# Fitting a nanobody to a DNA polymerase ligase N-terminal domain

A site that mixes charged loops with small nonpolar patches poses two chemical problems. A binder must cover the nonpolar surface closely, and it must offer partners to the polar groups it removes from water. Here the site belonged to a DNA polymerase ligase N-terminal domain-containing protein from Dactylosporangium.

Target sequence: MDDQGRATFVLHEHAKPRHHFDLRLEEDGVLRSWAVPRGLPDDPRHNRLAVAVPDHDLEHLTYTDADKSIADIGWWQEVDRNDKRIVFTLHGRGAPRTYALIRTDSDWLLHLMKA

Starting nanobody: QVQLVETGGGLVQAGGSLRLSCAASGNTFEDYNFGWFRQAPGKQRELVAAIVFLGITKYADSVKGRFTISRDNTKGSVYLQMNSLKPEDTAVYYCAAAEYDRSIDGERYWGRGTQVTVSS

In silico complex, binder last:
């Protein structure tokens, strides 16, 4: 939780083993995490792959090293959820954006919602 | 553009083990997610195991606890360790690769396959 009791998020940027991003959403005392190889989508017509990865401890929220940096950070809120989809708004460094994580057979897709 | 060559197939008794290898060439190995698929006669090709560029693994329910997928980025190879083999594991096993930003269920490159036969 941030200092106002809001659920936090971070978008980590990682150089290794191949350049990619990790989206992490605080929920139930952990960071629910997806690798998003190309980062957050910038076009509602073009979804991006999201790969579910193990949860992280909350201390990881601000973790950085020589190969890992913070591309965005702030708080998030759930808009809608079912067993195949999580719709959420990220309140980061820029204007808020609403996304959907959509479950597929093997992975997830990350979709930018229209405003 | 990535070329995939499977080895290690053969005949094995039920309860036995085999290790399949997939040598990947032609492109940077770290740019790919890999999977092992199998196809038994008269059945559709099915995903057995997948390993993403980050090393996260996924398995079909029918092989969990018996099969292990791994990758060696230094050698440019993907492996499938198959333990406690059953006759129903008999199939042609295929190595598959997808660009690291694509799902292994989507657009893929395929190897030519290697036969695994498990006798009772």
């Amino acid at each position: 939780m941030d200092d106002q009791g809001r659920a936090t998020f971070v978008l980590h940027e990682h150089a290794k083993p191949r350049h990619h991003f990790d989206l992490r959403l605080e929920e139930d005392g952990v960071l629910r995490s997806w690798a998003v190889p190309r980062g957050l989508p910038d076009d509602p017509r073009h979804n991006r792959l999201a790969v579910a990865v193990p949860d992280h401890d909350l201390e990881h929220l601000t973790y950085t090293d020589a190969d890992k940096s913070i591309a965005d950070i702030g708080w998030w809120q759930e808009v809608d959820r079912n067993d195949k989809r999580i719709v959420f708004t990220l309140h980061g460094r820029g204007a808020p954006r609403t996304y959907a994580l959509i479950r597929t057979d093997s992975d997830w897709l990350l979709h930018l919602m229209k405003a | 553009q990535v070329q995939l060559v499977e080895t290690g197939g053969g005949l094995v008794q039920a309860g036995g083990s085999l290790r399949l290898s997939c040598a990947a060439s032609g492109n940077t190995f770290e740019d790919y997610n890999f999977g092992w698929f199998r196809q038994a006669p008269g059945k559709q090709r099915e995903l057995v195991a997948a390993i993403v560029f980050l090393g996260i693994t996924k398995y079909a329910d029918s092989v969990k606890g018996r099969f292990t997928i791994s990758r060696d980025n230094t050698k440019g190879s993907v492996y499938l360790q198959m333990n406690s083999l059953k006759p129903e594991d008999t199939a042609v096993y295929y190595c598959a690769a997808a660009e690291y930003d694509r799902s292994i269920d989507g657009e893929r490159y395929w190897g030519r396959g290697t036969q695994v036969t498990v006798s009772s």

Nothing here was measured; structures and outcomes alike were computed. Numbering runs sequentially along each chain rather than by an antibody scheme, and residues belong to the nanobody unless labelled as the target's. Each step was compared with the parent sequence, the best design up to that point.

## Step 1: Phe53 to Asn, Leu54 to Phe

In CDR2, Phe53 lay against target Arg18, His20 and Pro37, and Leu54 against target Pro17 and His20. Predicted affinity was much lower after the replacements. Phe54 added target Ala35, but Asn53 only grazed the surface, and Lys58 lost its salt bridge to target Asp107. A small amide probably could not replace the ring's packing.

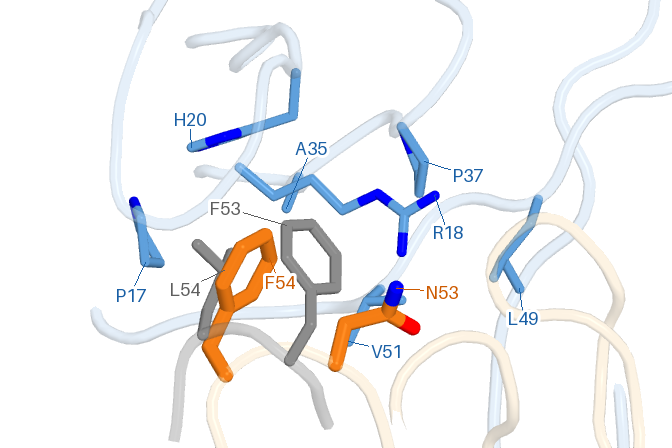
Phe53 to Asn and Leu54 to Phe near target Pro17, His20 and Pro37, with old side chains gray, new ones orange and target residues blue. These views use one predicted model apiece and draw its polar contacts as dashes; the text follows the consensus of the predictions, so the two can differ.

## Step 2: Glu30 to Ser, Phe53 to Tyr, Asp105 to Tyr

Glu30 brushed target Arg18, Phe53 covered the patch around target His20, and the nanobody's Asp105 hydrogen-bonded to target Ser106. The predicted effect was strongly negative. Tyr53 kept the ring's contacts, while Tyr105 touched target Ser106 without hydrogen bonds. Losing those bonds or burying a new hydroxyl may have been costly.

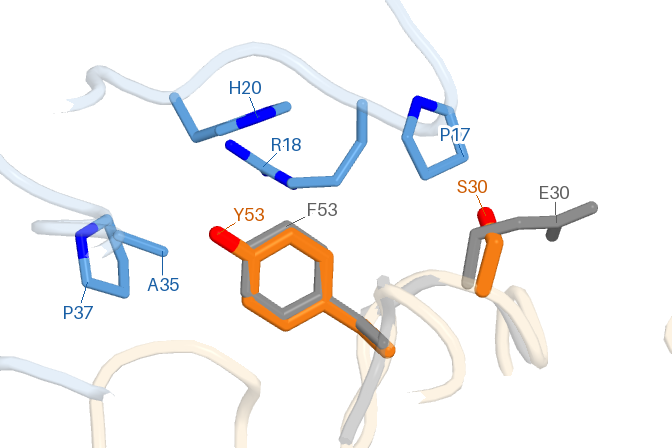
Phe53 to Tyr and Glu30 to Ser beside target Arg18, His20 and Pro37.

## Step 3: Asp31 to Lys, Phe53 to Gly, Asp101 to Leu

Asp31 and Asp101 formed salt bridges with target Arg18 and Arg38, respectively, and Phe53 also met target Arg18. The variant was expected to be a far weaker binder and could not be placed reliably. Removing a ring and two complementary charges plausibly left too little to hold it.

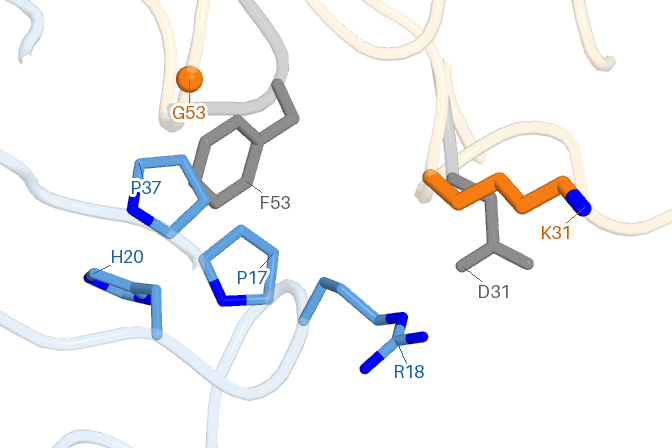
Phe53 to Gly and Asp31 to Lys, overlaid on the parent pose near target Arg18 and His20.

## Step 4: Arg102 to Glu, Ile104 to Leu, Asp105 to Gln

In CDR3, Arg102 skimmed target Leu49, Ile104 skimmed target Asp107, and Asp105 hydrogen-bonded to target Ser106. Predicted affinity was higher, and this variant became the parent sequence.

Leu104 rested on target Ser106 and made a backbone hydrogen bond with target Asp107. Gln105 bonded to target Ser106 and reached target Thr104, while framework Leu47 settled against target Asp105 and Ser106. Glu102 stayed peripheral, and Lys58 lost its hydrogen bond and salt bridge. A closer fit along this target loop probably outweighed those losses, though no single replacement could be credited.

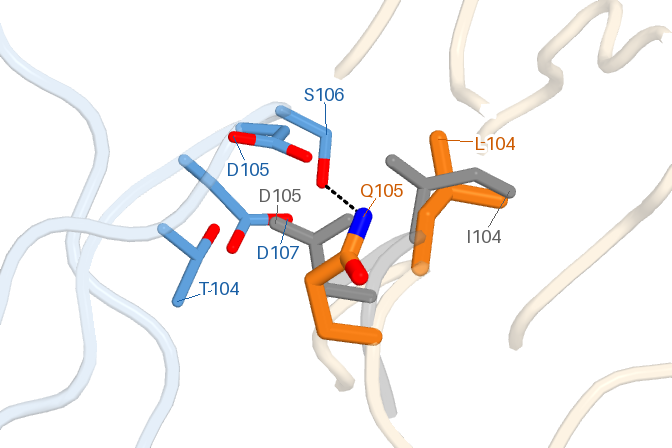
Asp105 to Gln and Ile104 to Leu along target Thr104 through Asp107, with the old binder overlaid on the new pose.

## Step 5: Asp31 to Glu, Phe53 to Val, Leu54 to Ile

Asp31 paired with target Arg18, Phe53 now also reached target Ala35, and Leu54 touched target Pro17 and His20. The replacements had a large negative predicted effect, and no dependable complex emerged. Charge and nonpolar character were preserved, suggesting that size and shape mattered too.

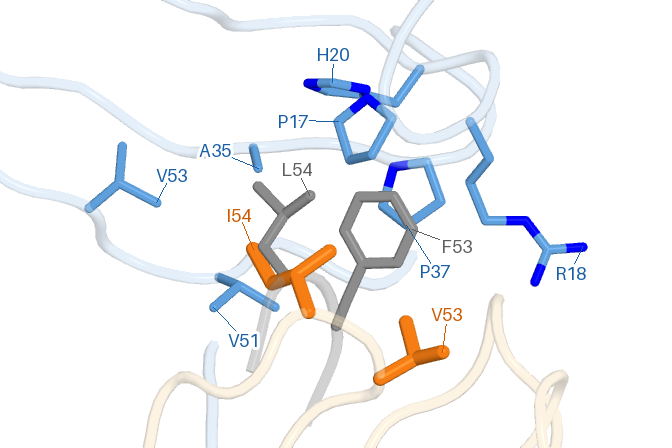
Phe53 to Val and Leu54 to Ile, overlaid on the parent pose near target Pro17, His20 and Ala35.

## Step 6: Asp31 to Tyr, Tyr100 to Met, Leu104 to Met

Asp31 and Tyr100 both engaged target Arg18, with Tyr100 also covering target Pro37, while Leu104 met target Ser106 and Asp107. Predicted affinity was far lower, and the binding geometry was uncertain. Depriving the arginine of both an acid and an aromatic neighbour was one possible cause.

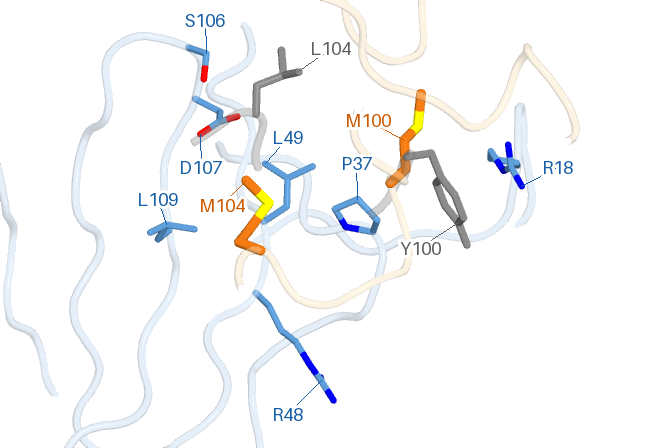
Tyr100 to Met and Leu104 to Met, overlaid on the parent pose near target Arg18, Pro37 and Ser106.

## Step 7: Glu30 to Asp, Ser103 to Thr

Glu30 made a backbone hydrogen bond with target Arg18, and Ser103 bonded to target Asp107. The result was expected to be a much weaker binder. Both bonds survived and Thr103 added packing against target Leu109, so the contacts did not explain the drop.

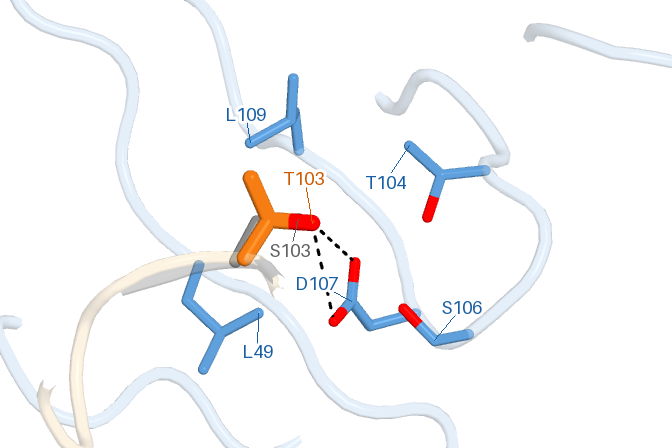
Ser103 to Thr beside target Asp107 and Leu109.

## Step 8: Tyr100 to Leu, Ser103 to Leu

Tyr100 lay across target Arg18 and Pro37, and Ser103 was a hydrogen-bond partner for target Asp107. With two leucines, predicted affinity was much lower and the model found no trustworthy arrangement. Leucine has neither a flat ring nor a hydroxyl, so both contacts may have suffered.

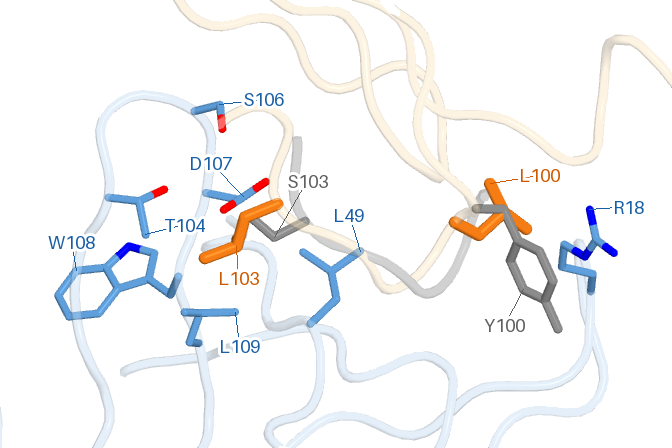
Ser103 to Leu and Tyr100 to Leu, overlaid on the parent pose near target Arg18 and Asp107.

## Step 9: Val52 to Thr, Ser103 to Gly, Leu104 to Pro

Val52 touched target Val51, while Ser103 and Leu104 both bonded to target Asp107. The predicted effect was sharply negative. All three new residues made only glancing contact, and Glu30 and Leu47 lost their interactions. New bonds from Tyr100 to target His19 and Glu102 to target Arg38 apparently did not compensate. Proline lacks a backbone NH and may have reshaped CDR3.

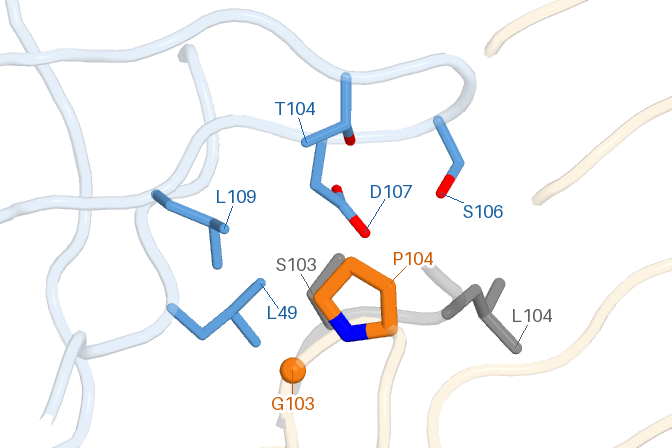
Ser103 to Gly and Leu104 to Pro near target Ser106, Asp107 and Leu109.

## Step 10: Phe53 to Gln, Ile56 to Val

Phe53 covered target Arg18, His20, Ala35 and Pro37, and Ile56 covered target Val51 and Val53. A far weaker binder was expected, with no well-defined orientation. Both replacements removed nonpolar surface, which probably loosened CDR2.

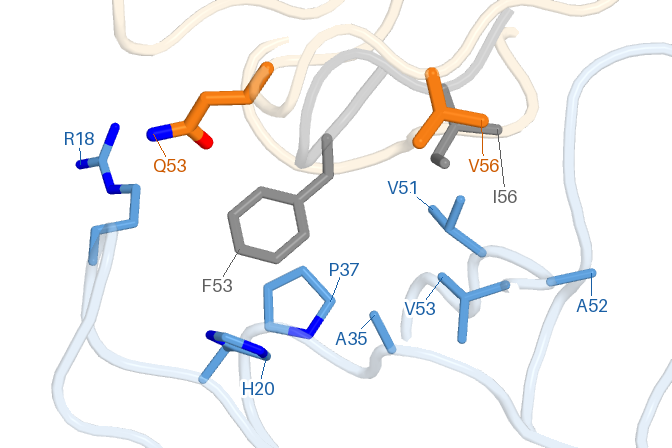
Phe53 to Gln and Ile56 to Val, overlaid on the parent pose near target His20, Val51 and Val53.

## Step 11: Ile56 to Gln, Leu104 to Phe

Ile56 sat on the same two target valines, and Leu104 on target Ser106. Predicted affinity came out much lower, and the contacts could not be assigned reliably. An amide may have suited the valines poorly, or the ring may have crowded the target loop.

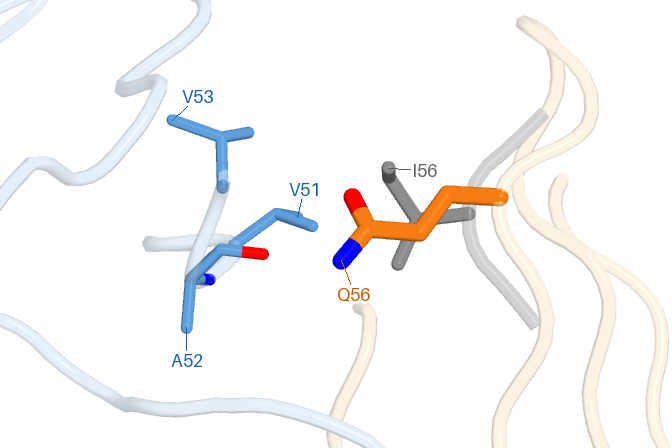
Ile56 to Gln, overlaid on the parent pose near target Val51 and Val53.

## Step 12: Phe53 to Trp, Lys58 to Leu, Tyr100 to Trp

Both rings contacted target Arg18 and Pro37, while Lys58 touched target Ser106 near the like-charged target Arg103. The predicted effect was large and negative. Trp53 no longer packed against target Arg18, although Trp100 and Leu58 retained their predecessors' packing. The larger rings may have fitted less well, but the contacts explained little.

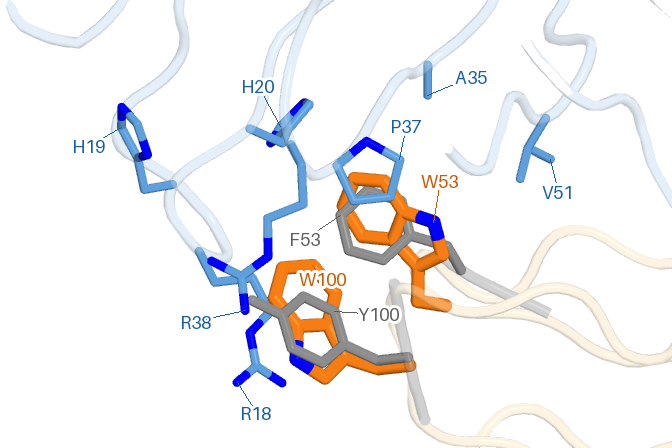
Phe53 to Trp and Tyr100 to Trp around target Arg18, His20 and Pro37.

## Step 13: Asn33 to Val, Ala50 to Val, Tyr100 to Leu

Asn33 and Ala50 scarcely reached target Leu49 and Ser106, respectively, whereas Tyr100 rested on target Arg18 and Pro37. Predicted affinity was far lower, without a convincing binding mode. Loss of the ring, shared with step 8, was a plausible but unisolated cause.

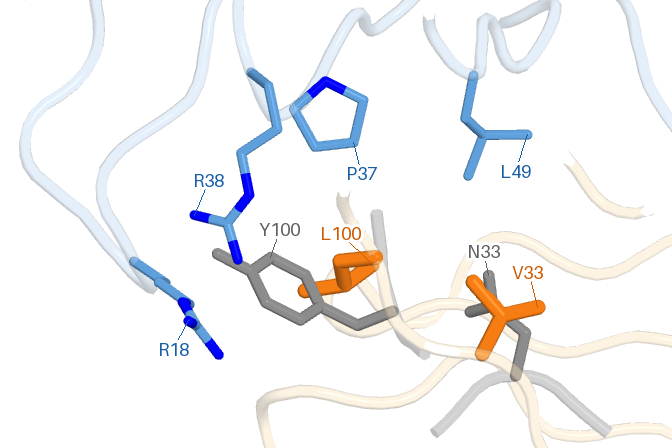
Tyr100 to Leu and Asn33 to Val near target Arg18, Pro37 and Leu49.

## Step 14: Asp101 to Gly, Ser103 to Leu, Gln105 to Glu

These residues made polar bonds to target Arg38, Asp107 and Ser106, respectively. Their replacement was expected to give a much weaker binder, and its placement was unresolved. CDR3 probably missed the salt bridge and the serine hydroxyl.

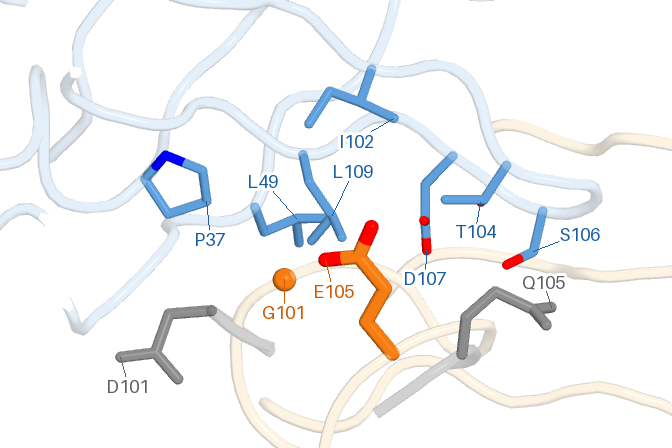
Asp101 to Gly and Gln105 to Glu, overlaid on the parent pose near target Pro37, Thr104 and Ser106.

## Step 15: Tyr100 to Gln, Asp101 to Tyr

Both residues touched target Pro37, with Tyr100 also against target Arg18 and Asp101 paired with target Arg38. The predicted effect was strongly negative. Gln100 kept only target Arg18. Tyr101 preserved the packing and bonded to the backbone of target His19, while Glu102 took over the salt bridge. Shifting the ring and charge along the loop seemingly failed to reproduce their fit.

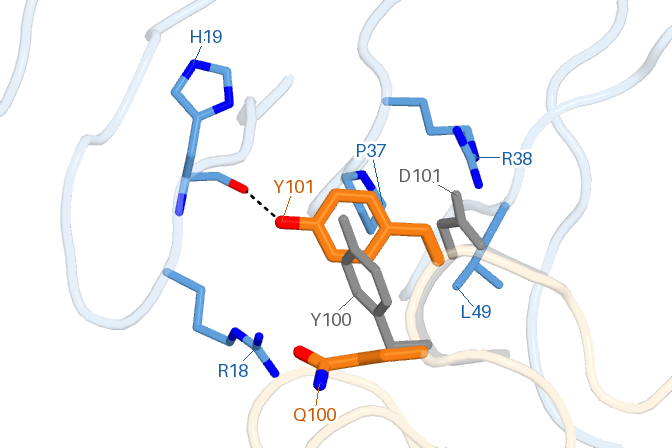
Asp101 to Tyr and Tyr100 to Gln near target His19, Pro37 and Arg38.

## Step 16: Gly55 to Asp, Lys58 to Arg

Gly55 had no persistent target contact, and Lys58 lay on target Ser106, close to target Arg103. The predicted effect was positive, and both replacements entered the parent sequence.

Arg58 remained near the like charge but added a hydrogen bond to the backbone of target Asp105, and Ala50 now packed against target Ser106. Arginine's longer reach and additional donors may explain the gain. Asp55 found no steady partner, though an indirect contribution could not be excluded.

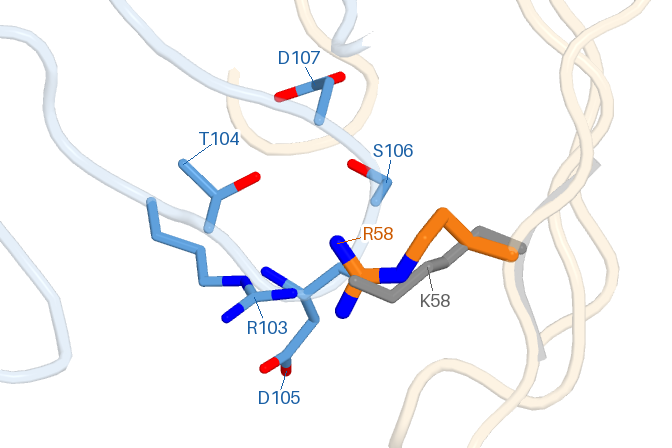
Lys58 to Arg beside target Arg103, Asp105 and Ser106.

## Step 17: Asp101 to Leu, Gln105 to Ser

Asp101 formed its salt bridge with target Arg38, and Gln105 its hydrogen bond with target Ser106. Predicted affinity was lower. The new residues kept the packing but lost both bonds, and Tyr100 lost contact with target Pro37. Packing alone was probably a poor substitute for polar pairing.

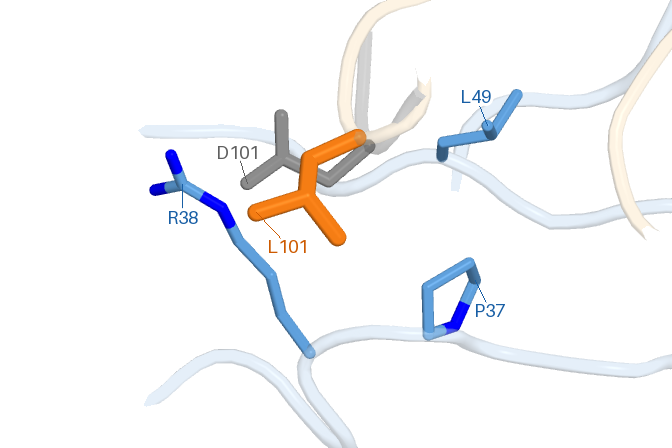
Asp101 to Leu beside target Pro37 and Arg38.

## The resulting design

The best design came from step 16 and carried Gly55 to Asp, Lys58 to Arg, Arg102 to Glu, Ile104 to Leu and Asp105 to Gln. Its predicted affinity was far higher than the starting nanobody's, and its interface was modelled with confidence.

Final sequence: QVQLVETGGGLVQAGGSLRLSCAASGNTFEDYNFGWFRQAPGKQRELVAAIVFLDITRYADSVKGRFTISRDNTKGSVYLQMNSLKPEDTAVYYCAAAEYDESLQGERYWGRGTQVTVSS

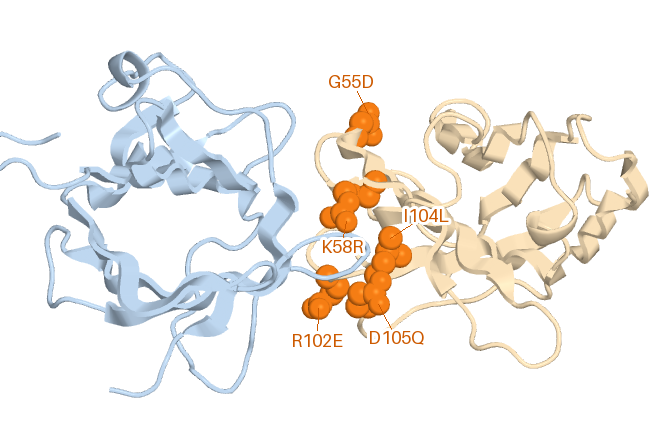
The final complex, with the target pale blue, the binder pale orange and side chains that differ from the start as orange spheres.

## What this target wants from a binder

Every step combined replacements, so preferences at single positions remain inferences. Around target Arg18 and Pro37, the predictions favored the rings of Phe53 and Tyr100, with Asp31 and Asp101 pairing with target Arg18 and Arg38. They also favored nonpolar Val52, Leu54 and Ile56 over target Pro17, Val51 and Val53.

Both gains came with new contacts to the target loop from Thr104 to Asp107. There the predictions favored a small hydroxyl at nanobody position 103, leucine at 104, a neutral amide at 105 and arginine at 58, supported by Leu47 and Ala50.

They disfavored variants that shrank or enlarged the two rings, removed the paired acids, made the nonpolar CDR2 contacts polar, or put glycine and proline at 103 and 104. Even conservative replacements that preserved the contacts could lower predicted affinity sharply.